A binder for small ribosomal subunit protein uS8 from Helicobacter acinonychis faces a mixed chemical problem. The site is built largely from strands and a loop, where aromatic rings lie among acidic, basic and polar side chains. Covering the rings can be favorable, but any polar group buried along with them needs a partner to replace water.

Target sequence: MVNDIIADSLTRLRNASMRRLEFTQLYYAKIVVSILEIFKEKGFIKDFNIKDKDKKQSVYVQLAYDEKGYSKISEVKRLSKPGRRVYKQKNELKRFKNGYGVIVVSTSKGVITNEEAYRQNVGGEVLCSIW

Starting nanobody (VHH): QVQLVESGGGLVQAGDSLRVSCAGSGFFSSLGAMGWFRQAPGKEREFVASIVFEVWTFYADSVRGRFTISRDNAESMMYLQMNSLKPEDTAVYYCAARVLSEFSSRSSEGYDYWGQGTQVTVSS

The two are predicted to dock like this:
């Protein structure tokens, strides 16, 4: 049983990256898939796929490494947690880590990056950061 | 414990098709990666194809477009469909498998379980 599926997914990604694994498996959730779409688009993971097996859905992730073997993920952090939610206004979302990093934000416009939230003039719940 | 047994090898003519099979036992569905390697006389074992989580497939350039890897967890089988065979494809074909814990699906060093091999001979 998982109390914070986002935190569990980020921990699994961090652990797999530290072990230099090519692939890892996460539990399925719609919010996890939305986060992974951003991670893939920004190059922190290489790919992911959802597979239905025995009436259960699993998420398979292919991790990304540079040509020297270093993970494309330097740091990933859970920000807003079930016991303590964190919200930010658009003015706090313009840039993270001088543009090298991403904050994933749940907004009225969907689950989007901090820079996209800034461009669309919305704030929201900051789910996680990655750089 | 997983055991792998190849079958389906044989003698064919250039241009023919052949399907080799790999039968698995034990916890077949727990194998995150499976693949085919081959070794011709006097040469090093080389990568042919791999399939990861029934989702991602990878092929050596020499076989891309001619060979197709597939996997059937319900039957505990992996297959390599080899079309447009050439004499250069003559080799012993080995199936291999891994419960995922290492970096590369294209390197023989990434696989823990191996079959005994099946001979494929392509005459000109």
């Amino acid at each position: 049983m998982v109390n914070d599926i986002i935190a569990d997914s980020l921990t699994r990604l961090r652990n797999a990256s530290m072990r230099r694994l090519e692939f890892t498996q996460l539990y399925y959730a719609k919010i996890v898939v939305s986060i992974l779409e951003i991670f893939k688009e920004k190059g922190f993971i290489k790919d992911f796929n959802i597979k239905d097996k025995d009436k259960k859905q699993s998420v398979y992730v292919q991790l990304a490494y540079d040509e020297k073997g270093y993970s494309k993920i330097s740091e990933v952090k859970r920000l807003s947690k079930p016991g303590r939610r964190v919200y930010k206004q658009k003015n706090e979302l313009k840039r993270f880590k001088n543009g090298y990093g991403v904050i994933v934000v749940s907004t009225s416009k969907g689950v989007i990056t901090n820079e996209e939230a800034y461009r669309q003039n919305v704030g929201g719940e900051v789910l996680c950061s990655i750089w | 414990q997983v055991q792998l047994v190849e079958s389906g090898g044989g003698l064919v003519q250039a241009g023919d098709s052949l399907r080799v099979s790999c039968a698995g036992s034990g916890f077949f569905s727990s194998l995150g990666a499976m693949g085919w390697f081959r070794q011709a006389p006097g040469k090093e074992r080389e990568f042919v194809a791999s399939i990861v989580f029934e989702v991602w497939t990878f092929y050596a350039d020499s076989v891309r477009g001619r060979f197709t890897i597939s996997r059937d967890n319900a039957e505990s089988m992996m297959y390599l469909q080899m079309n447009s065979l050439k004499p250069e494809d003559t080799a012993v074909y080995y199936c291999a498998a891994r419960v995922l814990s290492e970096f590369s699906s294209r390197s023989s060093e990434g696989y823990d379980y191996w079959g005994q091999g099946t001979q494929v001979t392509v005459s000109s």

Numbering is sequential along each chain, with no antibody scheme applied. All structures are predicted, and all binding outcomes are computed from them rather than measured.

The starting interface is mostly CDR2. Binder V52 and F58 rest on target F23, binder F53 on target Y60, and binder V55 on target N49. Binder W56 spans target F23, D47, F48, N49 and Y60 and hydrogen-bonds to D47, while binder E54 forms a salt bridge with target K51. In CDR3, S105 makes a backbone hydrogen bond to target E22.

Every substitution is made in the binder. Each trial starts from, and is compared with, the best design so far, called the parent.

## Trial 1: F53Y, F58W, F103S, S104A

With F53Y, F58W, F103S and S104A, the binder is predicted to bind far more loosely. In the parent, F53 and F58 meet target Y60 and F23, while F103 and S104 only graze target E22. The variant has no reliable pose. An added hydroxyl or a larger ring may fit poorly against the target's aromatics, but the substitutions cannot be separated.

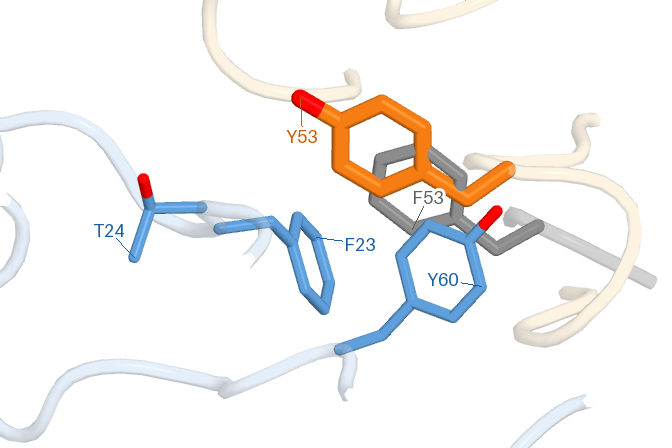
F53Y near target F23, T24 and Y60, with the old side chain gray, the new one orange and target residues blue. Each close-up shows one of several predicted models, with close polar atoms joined by dashes; the text counts only contacts that most of the models share.

## Trial 2: V52W, E54Y

V52W and E54Y modify the binder, and its predicted affinity falls steeply. A large indole replaces the compact valine on target F23, and tyrosine removes the charge that pairs with target K51. Crowding or the lost charge could be responsible, though no dependable pose emerges to show which.

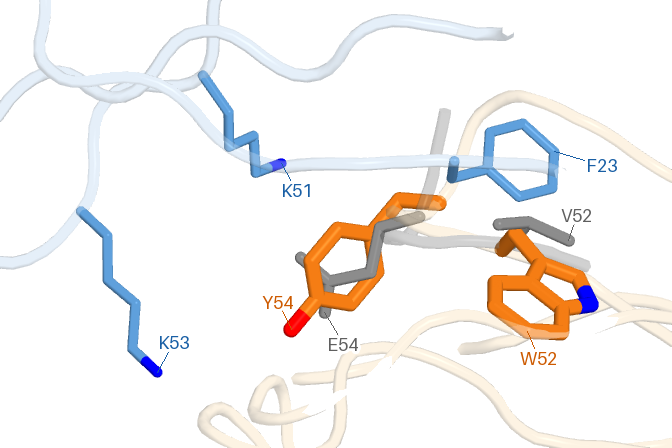
E54Y and V52W with target F23, K51 and K53.

## Trial 3: F53L, F58W, L100D, F103L

For the F53L, F58W, L100D, F103L variant, modelled engagement fades sharply, and its placement is uncertain. The side chains on target Y60 and F23 both change again, whereas the parent's L100 and F103 make little or no contact. F58W recurs from trial 1, making excess bulk beside target F23 one suspect.

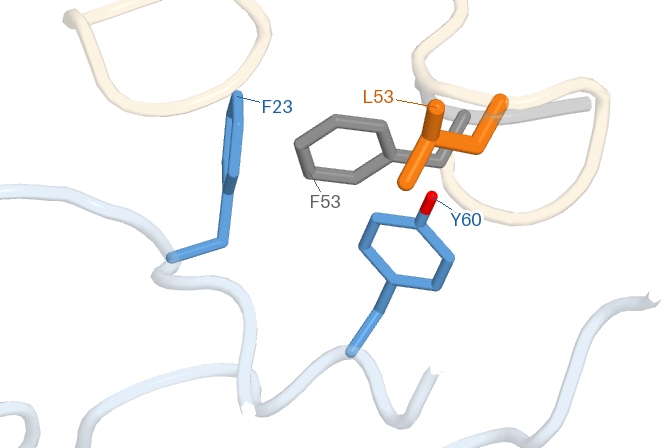
F53L with target F23 and Y60.

## Trial 4: F58M, L100F

The F58M, L100F variant is predicted to perform on par with the parent. Flexible methionine keeps the contact with target F23, and F100 reaches target F23 and Y60 where leucine had no steady partner. Binder E102 gains a hydrogen bond to target T24, and binder F103 pairs its backbone with target E22 and F23. These additions bring no clear gain, so the starting design remains the parent.

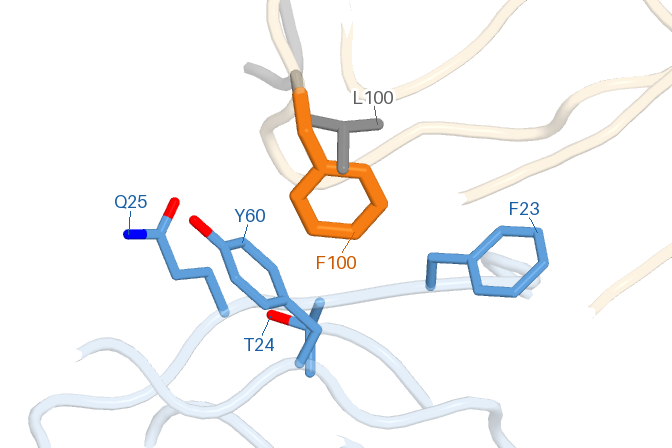
L100F with target F23, T24, Q25 and Y60, the old binder laid onto the new pose.

## Trial 5: G32N, F58L, S104N, G110S

With G32N, F58L, S104N and G110S, the binder is predicted to bind far more tightly. Leucine preserves the contact with target F23. Where serine only brushed target E22, N104 hydrogen-bonds to its backbone, a role that suits the longer amide. N32 comes just within reach of target K53 and Y60, while position 110 stays uninvolved.

Binder S101 now rests against and hydrogen-bonds to target Q25, and binder E102 bonds to target T24. A better-seated CDR3 is a plausible explanation, though no single substitution can take the credit. All four carry forward into the new parent.

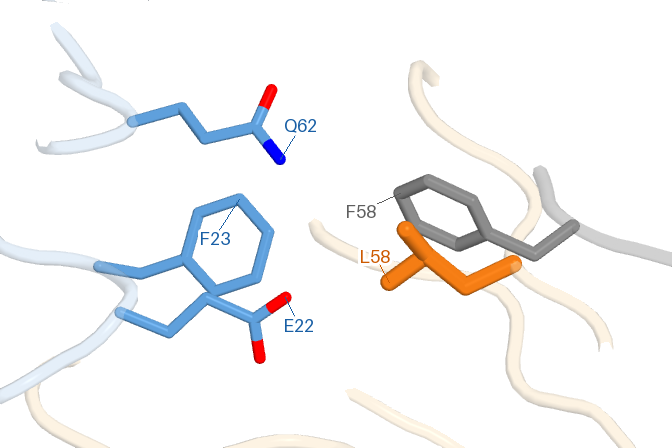
F58L with target E22, F23 and Q62.

## Trial 6: F53M, N104I

After F53M and N104I, computed affinity drops steeply. F53 touches both target F23 and Y60 in this parent, but methionine keeps only Y60. I104 lies against target L21 and cannot make asparagine's hydrogen bond to the target E22 backbone. Binder V55 also loses contact with target K51. The new hydrophobic contact apparently fails to repay these losses.

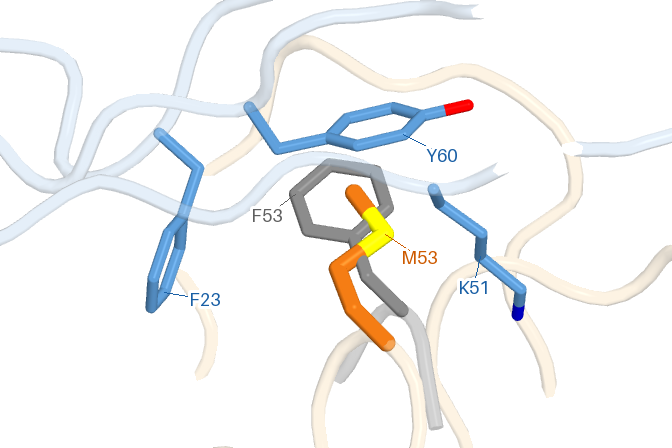
F53M with target F23, K51 and Y60.

## Trial 7: V52M, F53W, W56N, N104V

The V52M, F53W, W56N, N104V variant likely engages the target far less well, and it yields no trustworthy pose. Positions 52 and 53 grow beside target F23, and valine removes the amide that bonds to target E22. Asparagine is also probably too small to cover the surface that W56 spans between target F23, D47 and Y60.

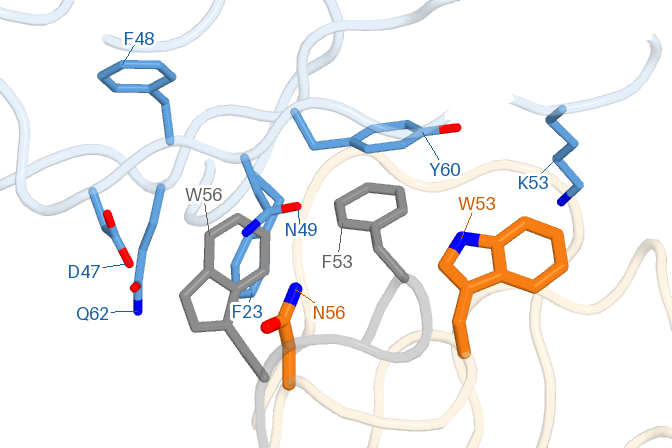
W56N and F53W with target F23, D47, F48, N49, K53, Y60 and Q62, the variant laid onto the parent's pose.

## Trial 8: F53I, S105K

The F53I, S105K variant performs far worse than the parent in prediction, with no well-defined pose. Branched isoleucine replaces the flat ring between target F23 and Y60. Lysine might seem a natural partner for target E22, but S105 already hydrogen-bonds to that residue, and a long side chain may not fit the same geometry.

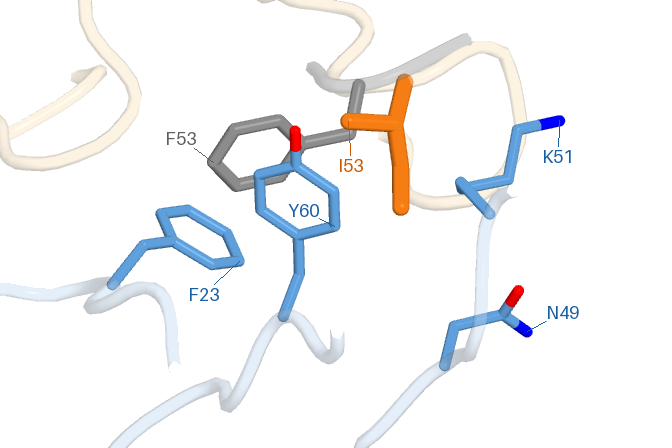
F53I with target F23, N49, K51 and Y60.

## Trial 9: E54D, R98T

With E54D and R98T, the binder is predicted to bind more tightly. In this parent E54 only skims target K51, and aspartate does the same. Position 98 has no steady contact before or after. The visible gain is at binder W56, which now touches and hydrogen-bonds to target Q62, suggesting an indirect effect on loop position. Both substitutions join the parent.

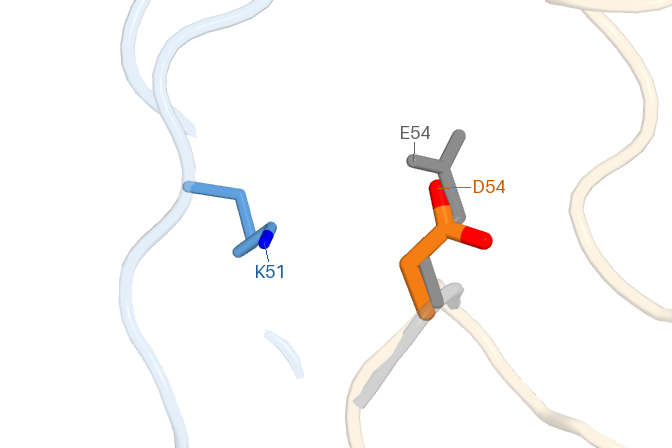
E54D with target K51.

## Trial 10: L58P, N104D

L58P and N104D enter together, and predicted affinity falls. Proline gives up leucine's contact with target F23. N104 touches target L21 and bonds to the target E22 backbone, whereas D104 loses both interactions and puts a negative charge near E22. Aspartate matches asparagine in size, but its charged side chain cannot donate a hydrogen bond and probably repels the glutamate.

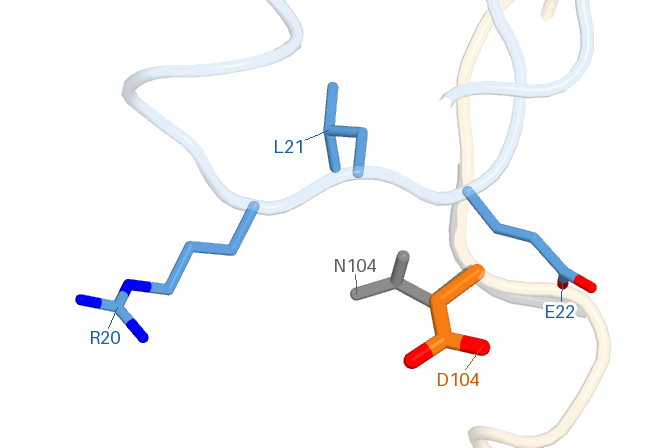
N104D with target R20, L21 and E22.

## Trial 11: W56I, S101H, E102K, F103K

For the W56I, S101H, E102K, F103K variant, modelled engagement weakens greatly, and no reliable pose remains. Isoleucine lacks the breadth of W56 and its ability to bond to target D47 and Q62. In the parent, S101 and F103 pair their backbones with target Q25, E22 and F23, while E102 forms a salt bridge with target R19. Reversing that charge is a likely liability, but all four positions have contacts to lose.

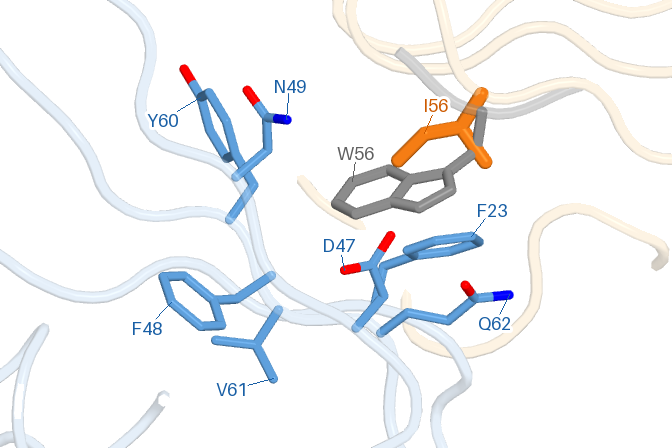
W56I with target F23, D47, F48, N49, Y60, V61 and Q62, the variant laid onto the parent's pose.

## Trial 12: V52M, E102S

The V52M, E102S variant is computed to perform far worse than the parent. Serine keeps the hydrogen bond to target T24 but loses the salt bridge to target R19 and the contact with target L21. M52 still touches target F23, yet binder L58 no longer does, perhaps displaced by the longer side chain.

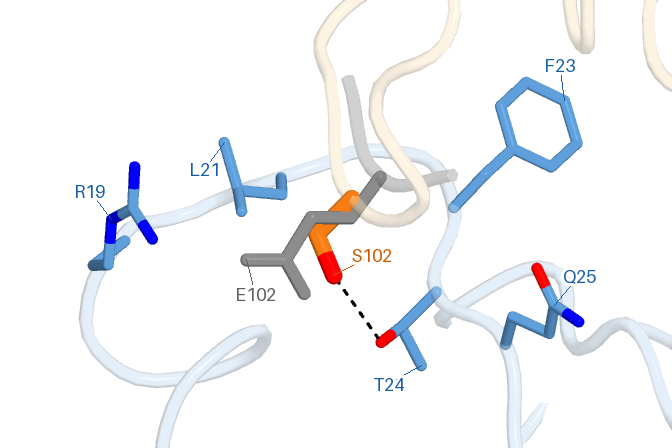
E102S with target R19, L21, F23, T24 and Q25.

## Trial 13: A33L, S107P

With A33L and S107P, the binder is predicted to bind more tightly. Neither position steadily touches the target before or after. Binder W56 gains contact with target V61 and loses its hydrogen bond to target Q62, an exchange that does not explain the result. Leucine may improve internal packing, or proline may stiffen CDR3. Both pass into the new parent.

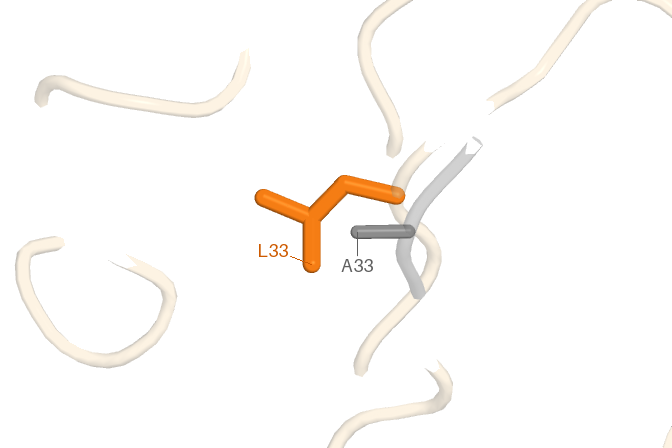
A33L, with no target residue close enough to be drawn.

## Trial 14: V52Y, W56Q

With V52Y and W56Q in place, expected affinity drops sharply, and the pose is unresolved. Tyrosine adds bulk where valine meets target F23. Glutamine can donate a hydrogen bond, as W56 does to target D47, but has no ring to spread across the neighboring strands. Either change could unseat CDR2.

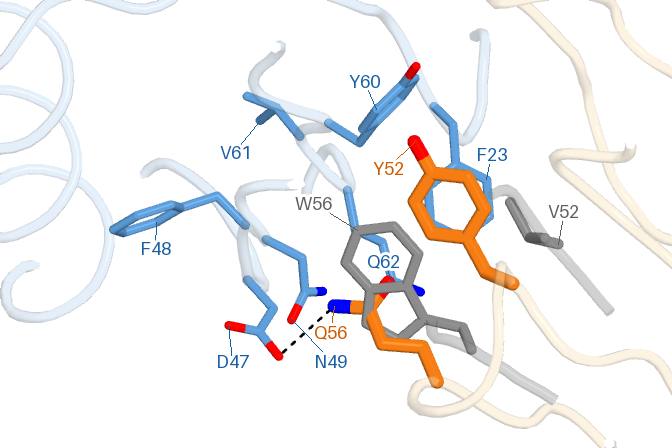
W56Q and V52Y with target F23, D47, F48, N49, Y60, V61 and Q62.

## Trial 15: L58P, E102W

The L58P, E102W variant's engagement likely fades. Proline again loses target F23. W102 keeps the packing against target L21 and T24 but forfeits the salt bridge to R19 and the hydrogen bond to T24. Binder F53 shifts from target F23 to T24, and binder S101 gains a hydrogen bond to target Q25, evidently without compensating.

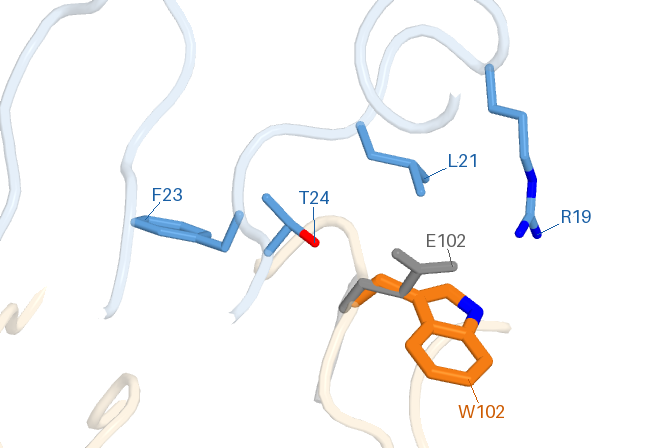
E102W with target R19, L21, F23 and T24.

## The best design and what the site favors

The best design comes from trial 13 and is predicted to bind far better than the start, with a confidently modelled interface. It carries G32N, A33L, E54D, F58L, R98T, S104N, S107P and G110S.

Final sequence: QVQLVESGGGLVQAGDSLRVSCAGSGFFSSLNLMGWFRQAPGKEREFVASIVFDVWTLYADSVRGRFTISRDNAESMMYLQMNSLKPEDTAVYYCAATVLSEFNSRPSESYDYWGQGTQVTVSS

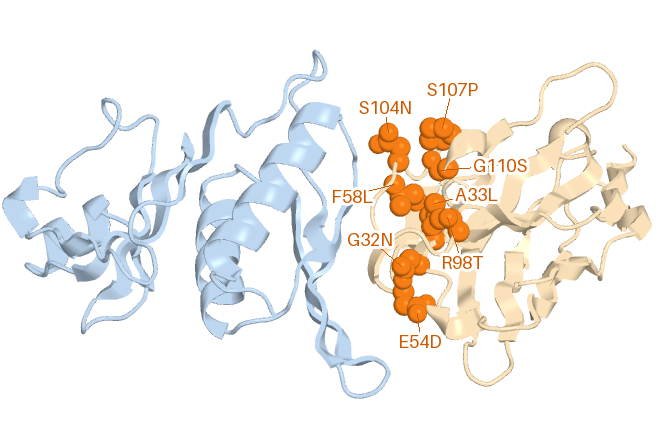
The whole final complex, with the target pale blue, the binder pale orange and side chains that differ from the start as orange spheres.

Because substitutions always come in groups, preferences at single positions remain inferences. The predictions favor a close hydrophobic fit around target F23 and Y60: compact valine at binder 52, phenylalanine at 53 and a medium-sized side chain such as leucine at 58. Binder W56 extends this cover across target D47 to N49 and Y60 to Q62, hydrogen-bonding to D47. Binder D54 and V55 meet target K51 at the edge.

Along target R19 to Q25, the predictions favor polar complementarity. Binder S101 and F103 supply backbone pairing, E102 offers an acid to target R19 and a hydrogen bond to T24, and neutral N104 and small S105 hydrogen-bond to target E22. Positions outside the contact surface also merit exploring.

The predictions argue against enlarging binder 52, replacing F53, W56 or E102, putting tryptophan or proline at 58, or giving 104 an acidic or purely hydrophobic side chain.